A minibinder against the tyrosine recombinase XerD

Our target was a portion of XerD from Gammaproteobacteria, a tyrosine recombinase that helps resolve chromosome dimers before cell division. Its binding site combined a helical surface, where hydrophobic side chains lay among charged and polar ones, with a long loop and a short helix near the end of the chain.

Target sequence: MQQQDSALIEQFLDALWIERNLAENTLASYRLDLQALAGWLALNNRSLLQAEALDLQAFLAERVEGGYKATSSARLLSAMRRLFQYLNREKMRADDPTALLASPKLPQRLPKDLSEAQVEALLQAPLRRSTVGAA

Starting binder, 73 residues: SREEVLKRAVKIALKLLNEAADEAEEEIEEAKRNGNPDKLWTDKRYDDLMEEVLDVAKINLQFALRKLEEEEQ

Here is the predicted structure of the unmutated complex.
């Protein structure tokens, strides 16, 4: 992991702690996840400031294929979204590479033990990129 | 093939969603043993986790499809 990325992660976590009042365990988990992302990016010759949507998708897909718990992968996704939204908001990046990672609202509560047909329908439901003011 | 990618992604998503439901139930039970969280909190915790995990599954599918397109070009 590059030294610049370590400083960005700590700057982000400090800002998040002030603004969101998150539990320390959540912040510690975000630190570990973002450090892993930065380390992985460095092996691919990228920094957090240079990361592209495909890099973030690839890293998340490796976690899914590596058999990580569902909640661990969900937490990684949340940490990445918050980090890149912060970097874009603070003008450290001109874009947010997580904006293309759709987050559709669920119309109904999802039960356990869905059928494969129901899951297929959920995965193929239209994805919408939502940006305020960009429409 | 695109059909094979989708079939695999469906199986992965089903596994992730069932794991998420189990983990949410365990968290809710632990919270009940440590206190009495209200129904609003328990419903919200379950719904939030399931929505987040579905997003993970969709992103995993999106990546697999993009990778397939790159290999076909």

The binder had two helices, and both met the target. All the structures and effects that follow were computed, not measured by experiment. At each step, mutations were made in the best design so far, which I will call the current lead.

Step 1. We began in binder helix 1 with Asn18Trp+Glu23Met. Asn18 had hydrogen-bonded to the backbone of target Asp113, while Glu23 lay against target Lys69 and hydrogen-bonded to Thr71. The pair was worth a look because it impaired predicted binding, and it was dropped. Trp18 found no stable partner, and Met23 merely rested on target Thr71. Giving up hydrogen bonds probably cost more than the hydrophobic side chains returned.

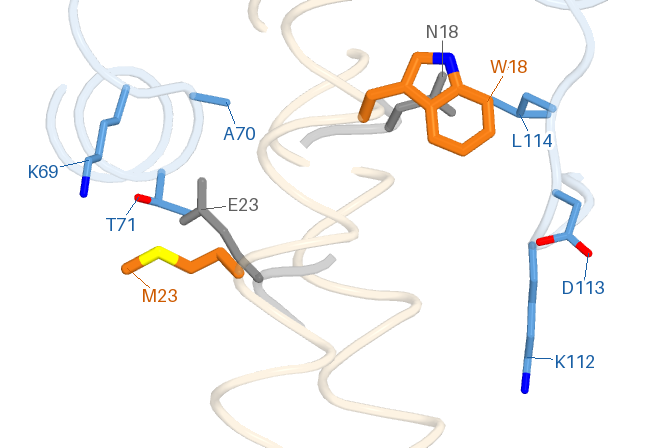
Asn18Trp+Glu23Met near target Lys69, Thr71 and Asp113, with old side chains in gray, new ones in orange and target residues in blue. Here and below, any dashes link polar atoms that lie close in one sampled model; the text follows the consensus of the predictions, so the two can differ.

Step 2. Asn60Lys changed a helix 2 residue that had rested against target Val64. According to the structural model, it greatly decreased binding, so the starting design remained the current lead. The mutant could not be placed reliably on the target, and I can only suggest that a charge was unwelcome beside that valine.

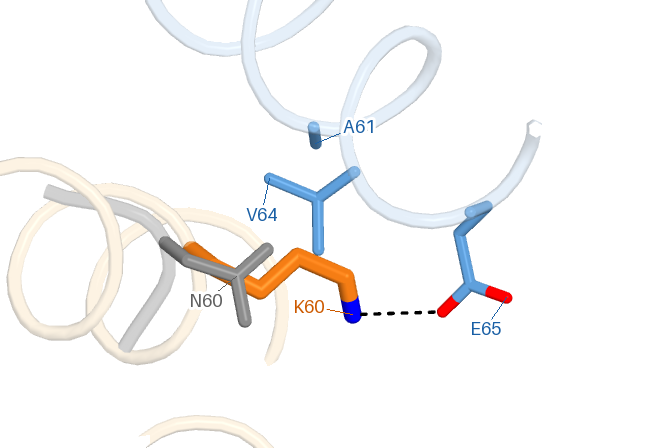
Asn60Lys with target Ala61, Val64 and Glu65.

Step 3. Asn60Phe replaced the same asparagine beside target Val64. What was modeled here was an aromatic ring, and it appeared to enhance binding, making this design the current lead. Phe60 spread across target Ala61, Val64 and Glu65, although binder Val56 lost touch with target Ala74. A largely nonpolar patch would explain why phenylalanine did better than either asparagine or lysine.

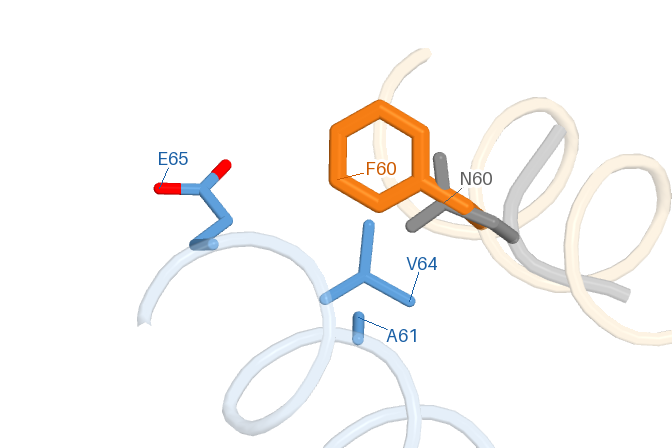
Asn60Phe with target Ala61, Val64 and Glu65.

Step 4. Val10Leu+Phe63Tyr altered both helices. Val10 had touched target Glu116, Val119 and Glu120, and Phe63 had covered target Leu54, Gln57, Ala58 and Ala61. This binder was a weaker predicted hit than the current lead and was set aside. Leu10 made no lasting contact, Tyr63 lost target Leu54, and binder Leu6 and Ala13 lost contacts too. The longer leucine may have unseated helix 1, though neither mutation was tested alone.

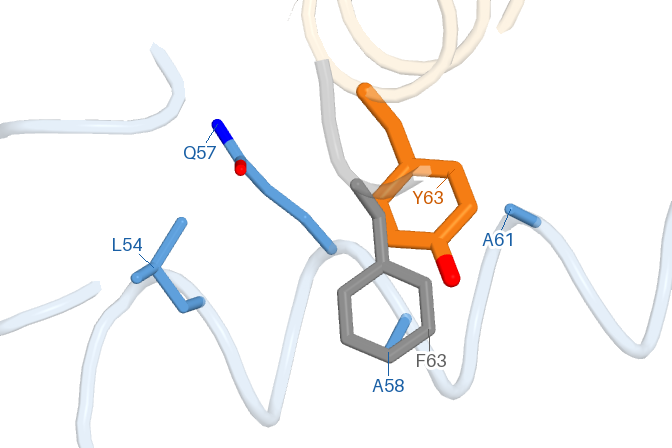
Phe63Tyr with target Leu54, Gln57, Ala58 and Ala61.

Step 5. Ala13His enlarged a helix 1 residue that had nestled against target Leu123. The change sharply decreased the binder's predicted affinity and was discarded. His13 only grazed target Val119, and binder Val53 left target Ala70. A space that suited a methyl group probably could not accommodate a polar ring.

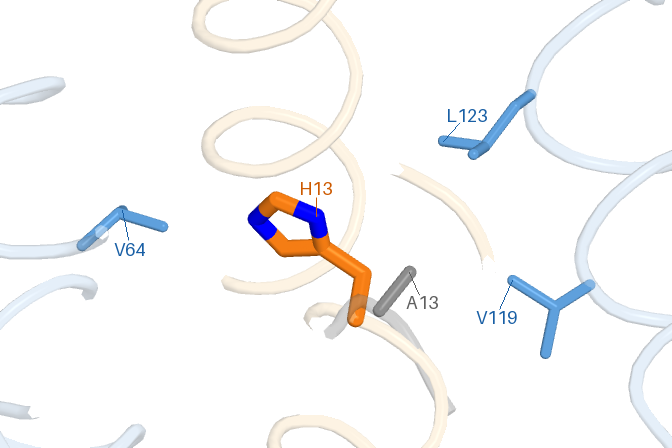
Ala13His with target Val64, Val119 and Leu123.

Step 6. Glu19Gln+Glu23Asp changed two helix 1 glutamates. Glu19 had hydrogen-bonded to the backbone of target Ala70, and Glu23 had leaned on target Thr71. The pair merited attention because it weakened modeled binding, and it was not kept. The binder adopted a different pose, with Gln19 just brushing target Ala70, while Asp23 bonded to that backbone and touched target Lys69 and Thr71. This region may be sensitive to side-chain reach and charge.

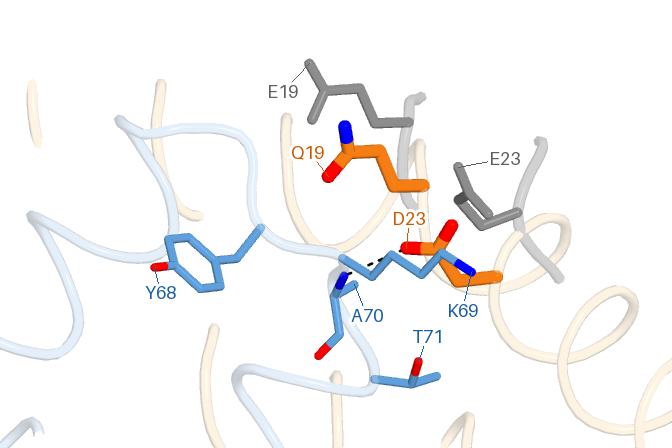
Glu19Gln+Glu23Asp with target Tyr68, Lys69, Ala70 and Thr71.

Step 7. Lys58Thr shortened a helix 2 side chain that had lain against target Leu123. According to the model, binding was essentially unaffected, and the current lead stood. Thr58 only skimmed target Ala102, Pro104 and Leu123, while contacts elsewhere came and went. The lysine's length and charge were apparently dispensable in this design.

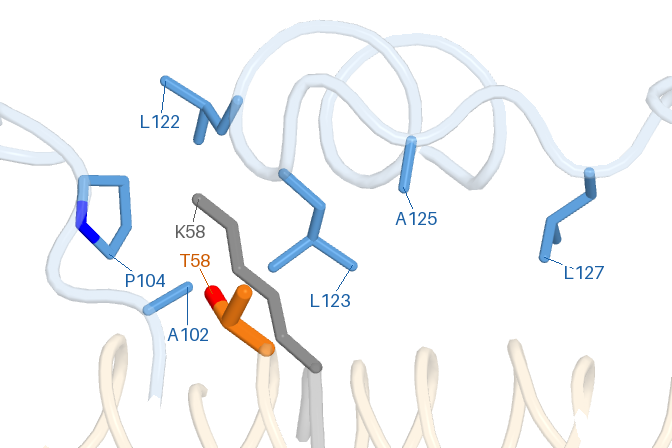
Lys58Thr with target Ala102, Pro104 and Leu123.

Step 8. Next came Ile28Asn+Leu54Val. Ile28, in helix 1, had no regular target partner, while Leu54, in helix 2, had touched target Leu122. When modeled, the pair appeared to leave binding about the same, and it was not adopted. Asn28 stayed unengaged, and Val54 lightly met target Leu122 and Leu123. A new hydrogen bond from binder Glu23 to the backbone of target Thr71 may have offset the looser packing.

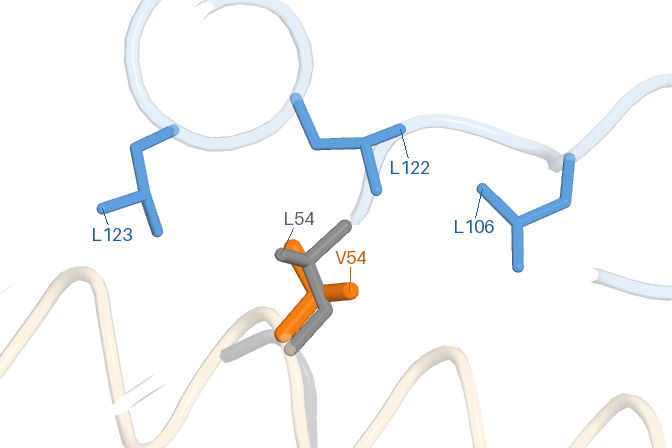
Leu54Val with target Leu106, Leu122 and Leu123.

Step 9. Ala20Tyr+Glu52Asn replaced a helix 1 alanine that had grazed target Ala70 and a helix 2 glutamate that had hydrogen-bonded to target Ser78. The result was a far weaker predicted hit than the current lead and was rejected. With no trustworthy pose, contacts could not explain it. Crowding by tyrosine was one possibility, but the asparagine could also have contributed.

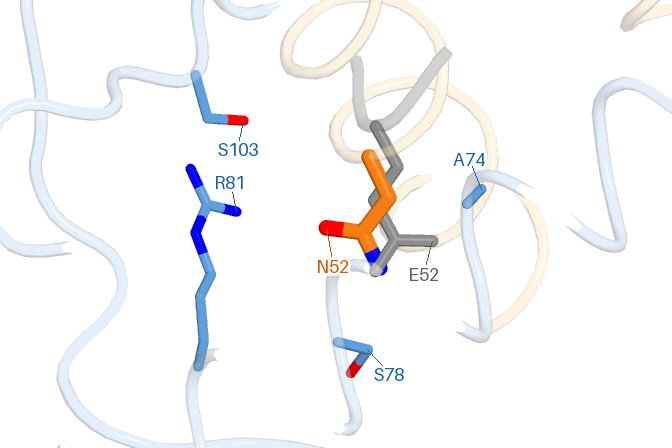
Glu52Asn with target Ala74, Ser78, Arg81 and Ser103.

Step 10. Glu51Gln+Phe63Tyr lay in helix 2. Glu51 had touched target Lys105 and bonded to the backbone of Leu106, while Phe63 covered the target patch from Leu54 to Ala61. The changes did not appreciably alter predicted affinity and were not retained. Gln51 hydrogen-bonded to target Ser103 and the backbones of Pro104 and Leu106, and Tyr63 kept the old ring's partners. Either ring seemed acceptable, which cast suspicion on Val10Leu in step 4.

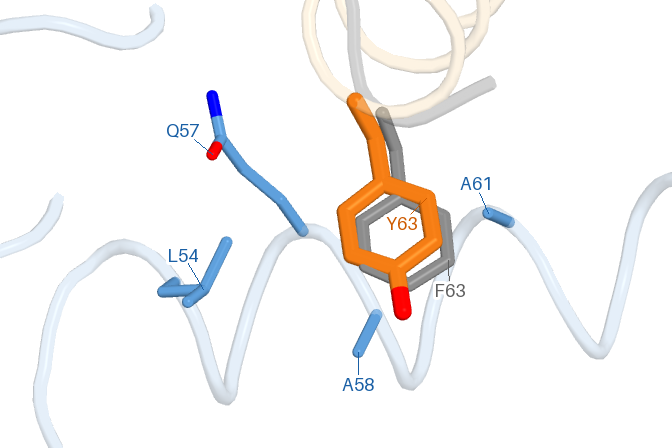
Phe63Tyr with target Leu54, Gln57, Ala58 and Ala61.

Step 11. Glu19Gln+Asp22Lys took us back to helix 1, where Glu19 had bonded to the backbone of target Ala70 and Asp22 had formed a salt bridge with target Lys112. The pair was instructive because it impaired predicted binding, and it was dropped. The binder shifted, Gln19 scarcely reached target Lys69 and Ala70, and Lys22 had no consistent partner. Reversing a charge opposite a lysine plausibly contributed, although Glu19Gln had also been present in step 6.

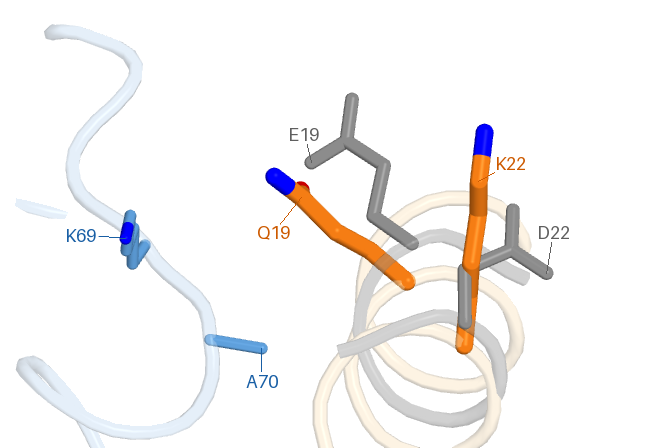
Glu19Gln+Asp22Lys with target Lys69 and Ala70, the old binder laid onto the new pose.

Step 12. Ala13Phe+Tyr46Glu involved both helices. Ala13 had touched target Leu123, while Tyr46 lay along target Arg109 and bonded to the backbone of Leu110. According to the structural model, binding fell steeply, so the current lead stayed. Phe13 met target Val119 and Glu46 formed a salt bridge with target Arg109, but binder Val10, Glu52 and Leu54 lost contacts. As with histidine, bulk at position 13 was a likely problem, though losing the tyrosine may have added to it.

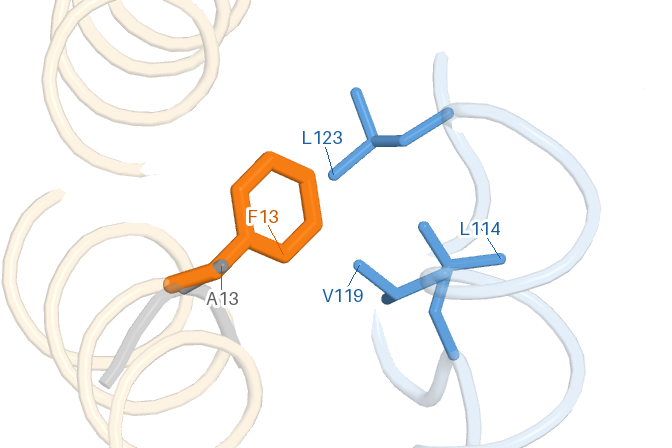
Ala13Phe with target Leu114, Val119 and Leu123.

Step 13. Leu6Tyr+Ala57Leu enlarged a residue in each helix. Leu6 had rested on target Glu120, and Ala57 had just reached target Leu123. In the model, the pair appeared to impair binding, and it was set aside. Tyr6 lay against target Gln124 instead, while Leu57 still only brushed target Leu123, which binder Ala13 no longer touched. The added bulk may have disturbed the neighboring fit.

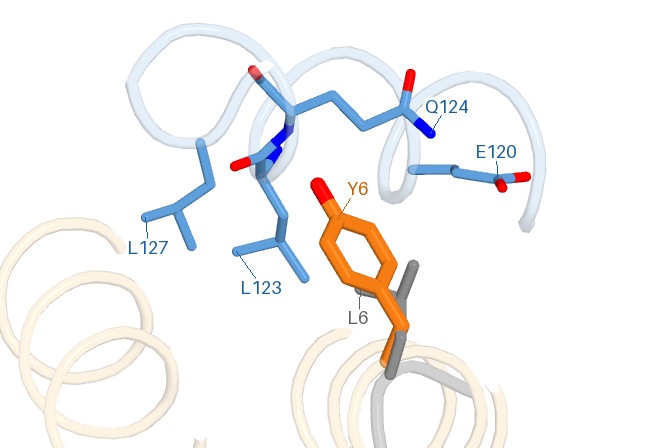
Leu6Tyr with target Glu120, Leu123, Gln124 and Leu127.

Step 14. Glu51Gln, now alone, neutralized the glutamate beside target Lys105 and Leu106. This binder was predicted to be a comparable hit to the current lead and did not replace it. Gln51 kept the hydrogen bond to the backbone of target Leu106, suggesting that the charge was unnecessary. That also supported the idea that Phe63Tyr had been nearly neutral in step 10.

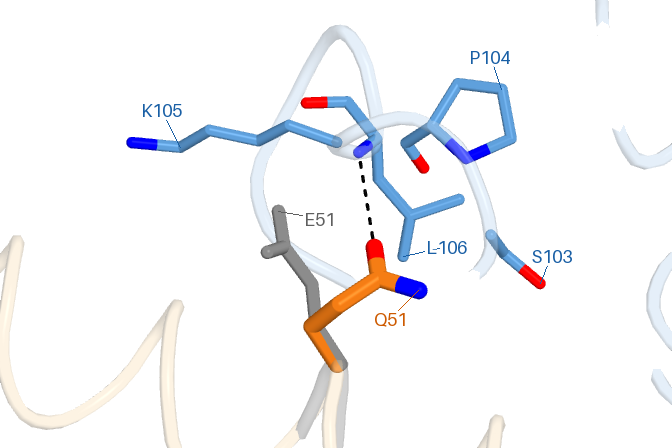
Glu51Gln with target Ser103, Pro104, Lys105 and Leu106.

Step 15. Leu16Phe+Glu52Leu changed both helices. Leu16 had touched target Val64 and Ala70, and Glu52 had hydrogen-bonded to target Ser78. Together, the changes increased predicted affinity, and both joined Phe60 in the current lead. Phe16 kept the leucine's partners and added target Ser73, while Leu52 settled against target Ala74, Leu77 and Ser78. Broader nonpolar coverage probably helped, though neither mutation could be credited alone. The pose also shifted, moving binder Leu6 onto target Pro111 and binder Val10 onto target Leu114.

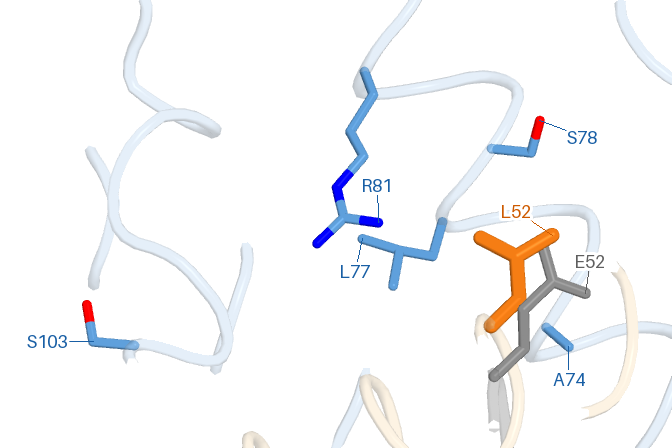
Glu52Leu with target Ala74, Leu77, Ser78 and Arg81.

Step 16. Glu27Arg+Glu51Gln followed. In the current lead, Glu27 of helix 1 formed a salt bridge with target Arg75, and Glu51 no longer had a stable partner. The pair was notable because it severely impaired predicted binding, and it was rejected. The binder shifted, leaving Arg27 unengaged, while Gln51 bonded to the backbones of target Pro104 and Leu106. Repulsion between the arginines was the likelier cause, since Glu51Gln had been harmless, albeit in the previous lead.

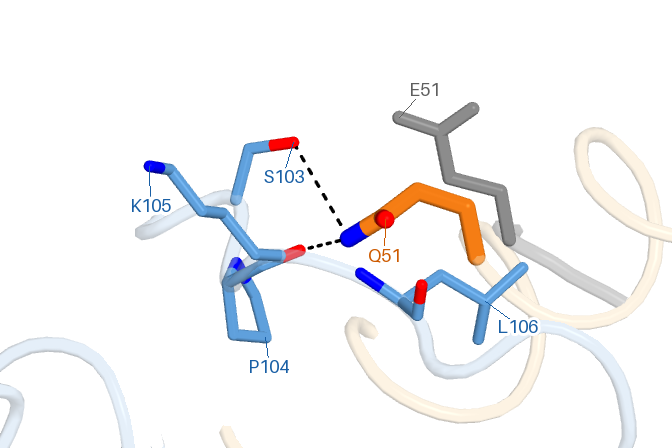
Glu51Gln with target Ser103, Pro104, Lys105 and Leu106.

Step 17. Val10Thr+Glu25Lys altered helix 1, where Val10 had touched target Leu114 and Glu25 had formed a salt bridge with target Arg128. According to the model, binding decreased, and the current lead held. In a shifted pose, Thr10 met target Glu116, Val119 and Glu120, while Lys25 found no lasting partner. The lost charge pair, the added polarity at position 10, or both could have been responsible.

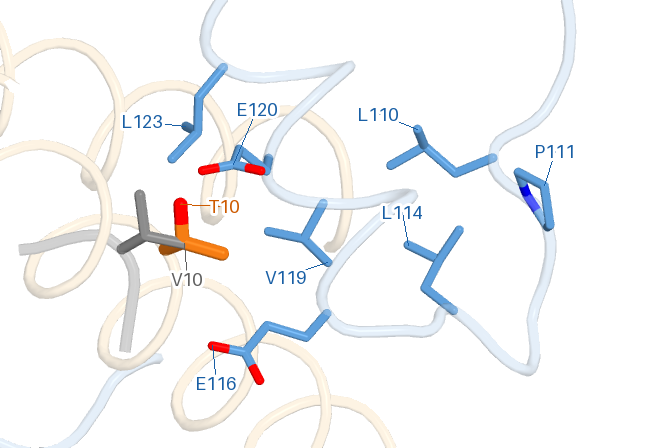
Val10Thr with target Leu114, Glu116, Val119 and Glu120.

Step 18. Leu14Val+Glu27Asn also lay in helix 1. Leu14 had rested on target Leu122, and Glu27 had paired with target Arg75. When modeled, the combination appeared to impair binding greatly, and it was discarded. The binder moved, and neither new residue held a contact. This echoed step 16, where the same salt bridge had been removed, although shortening the leucine may also have mattered.

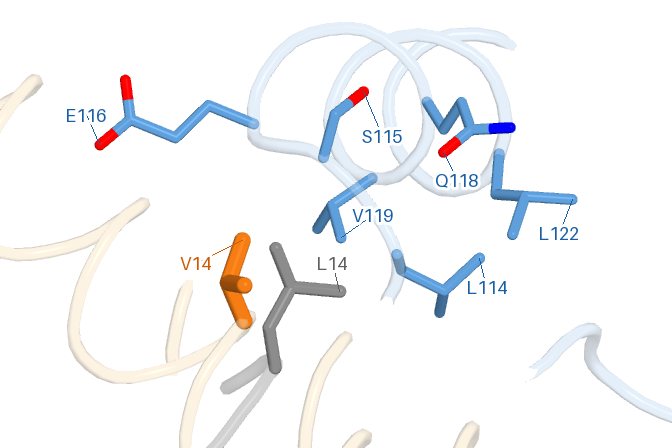
Leu14Val with target Leu114, Val119 and Leu122.

Step 19. Ala13Gly+Leu14Val trimmed neighboring helix 1 residues that had both touched target Leu122. This binder was a weaker predicted hit than the current lead and was not kept. The pose shifted, Gly13 made no stable contact, and Val14 met target Glu116 and Val119. Lost packing and glycine's tendency to loosen helices were plausible causes. Because Leu14Val was shared with step 18, the larger loss there hinted again at the value of Glu27.

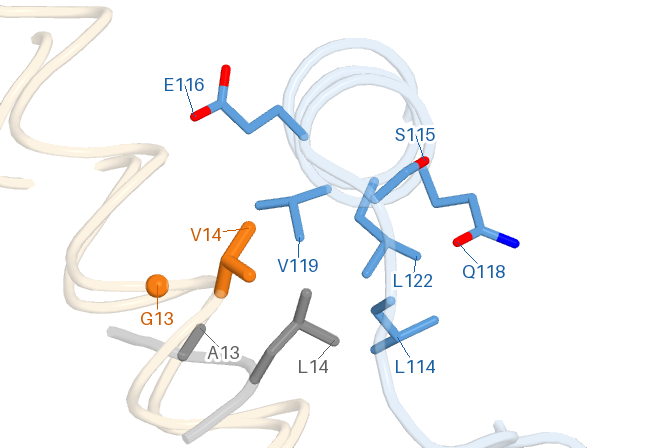
Ala13Gly+Leu14Val with target Glu116, Val119 and Leu122.

The best design overall came from step 15 and carried Leu16Phe+Glu52Leu+Asn60Phe. It was predicted to bind far better than the starting design, and its interface was modeled with confidence.

Final binder: SREEVLKRAVKIALKFLNEAADEAEEEIEEAKRNGNPDKLWTDKRYDDLMELVLDVAKIFLQFALRKLEEEEQ

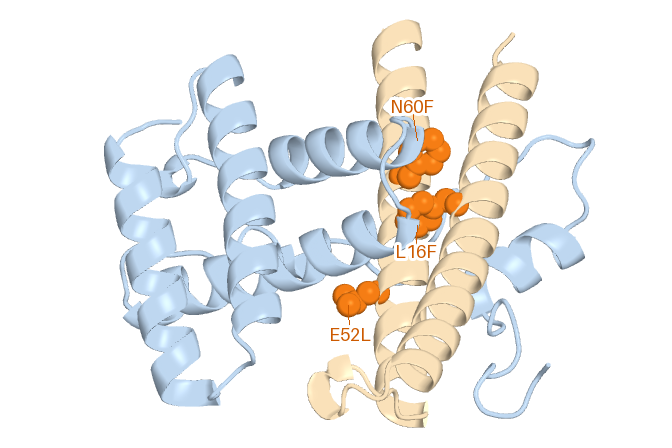
The final complex, with the target in pale blue, the binder in pale orange and side chains that differ from the start as orange spheres.

So what did this target want from a binder? The predictions favored hydrophobic coverage of its helical surface. The clearest case was binder Phe60 against target Ala61, Val64 and Glu65. Binder Phe16 and Leu52 helped as a pair, covering target residues from Val64 to Ser78. Binder Val56 and Ile59 lay against target Leu77 but were never varied, and position 63 seemed to accept phenylalanine or tyrosine.

Along binder helix 1, the predictions favored keeping Val10 against target Leu114, and a small Ala13 and a full-length Leu14 against target Leu122. They also favored acidic binder residues opposite the target's positive charges: Glu27 facing Arg75, and Asp22 and Glu25 facing Arg128 in the final pose. Except at position 13, this evidence came only from paired mutations. Binder positions 51 and 58 were more forgiving, at least before the pose shifted.

The predictions argued most directly against lysine at binder position 60 and a bulky ring at position 13. Less directly, they argued against removing or reversing those acidic charges, trimming positions 13 and 14, and disturbing binder Glu19 and Glu23 near target Ala70 and Thr71.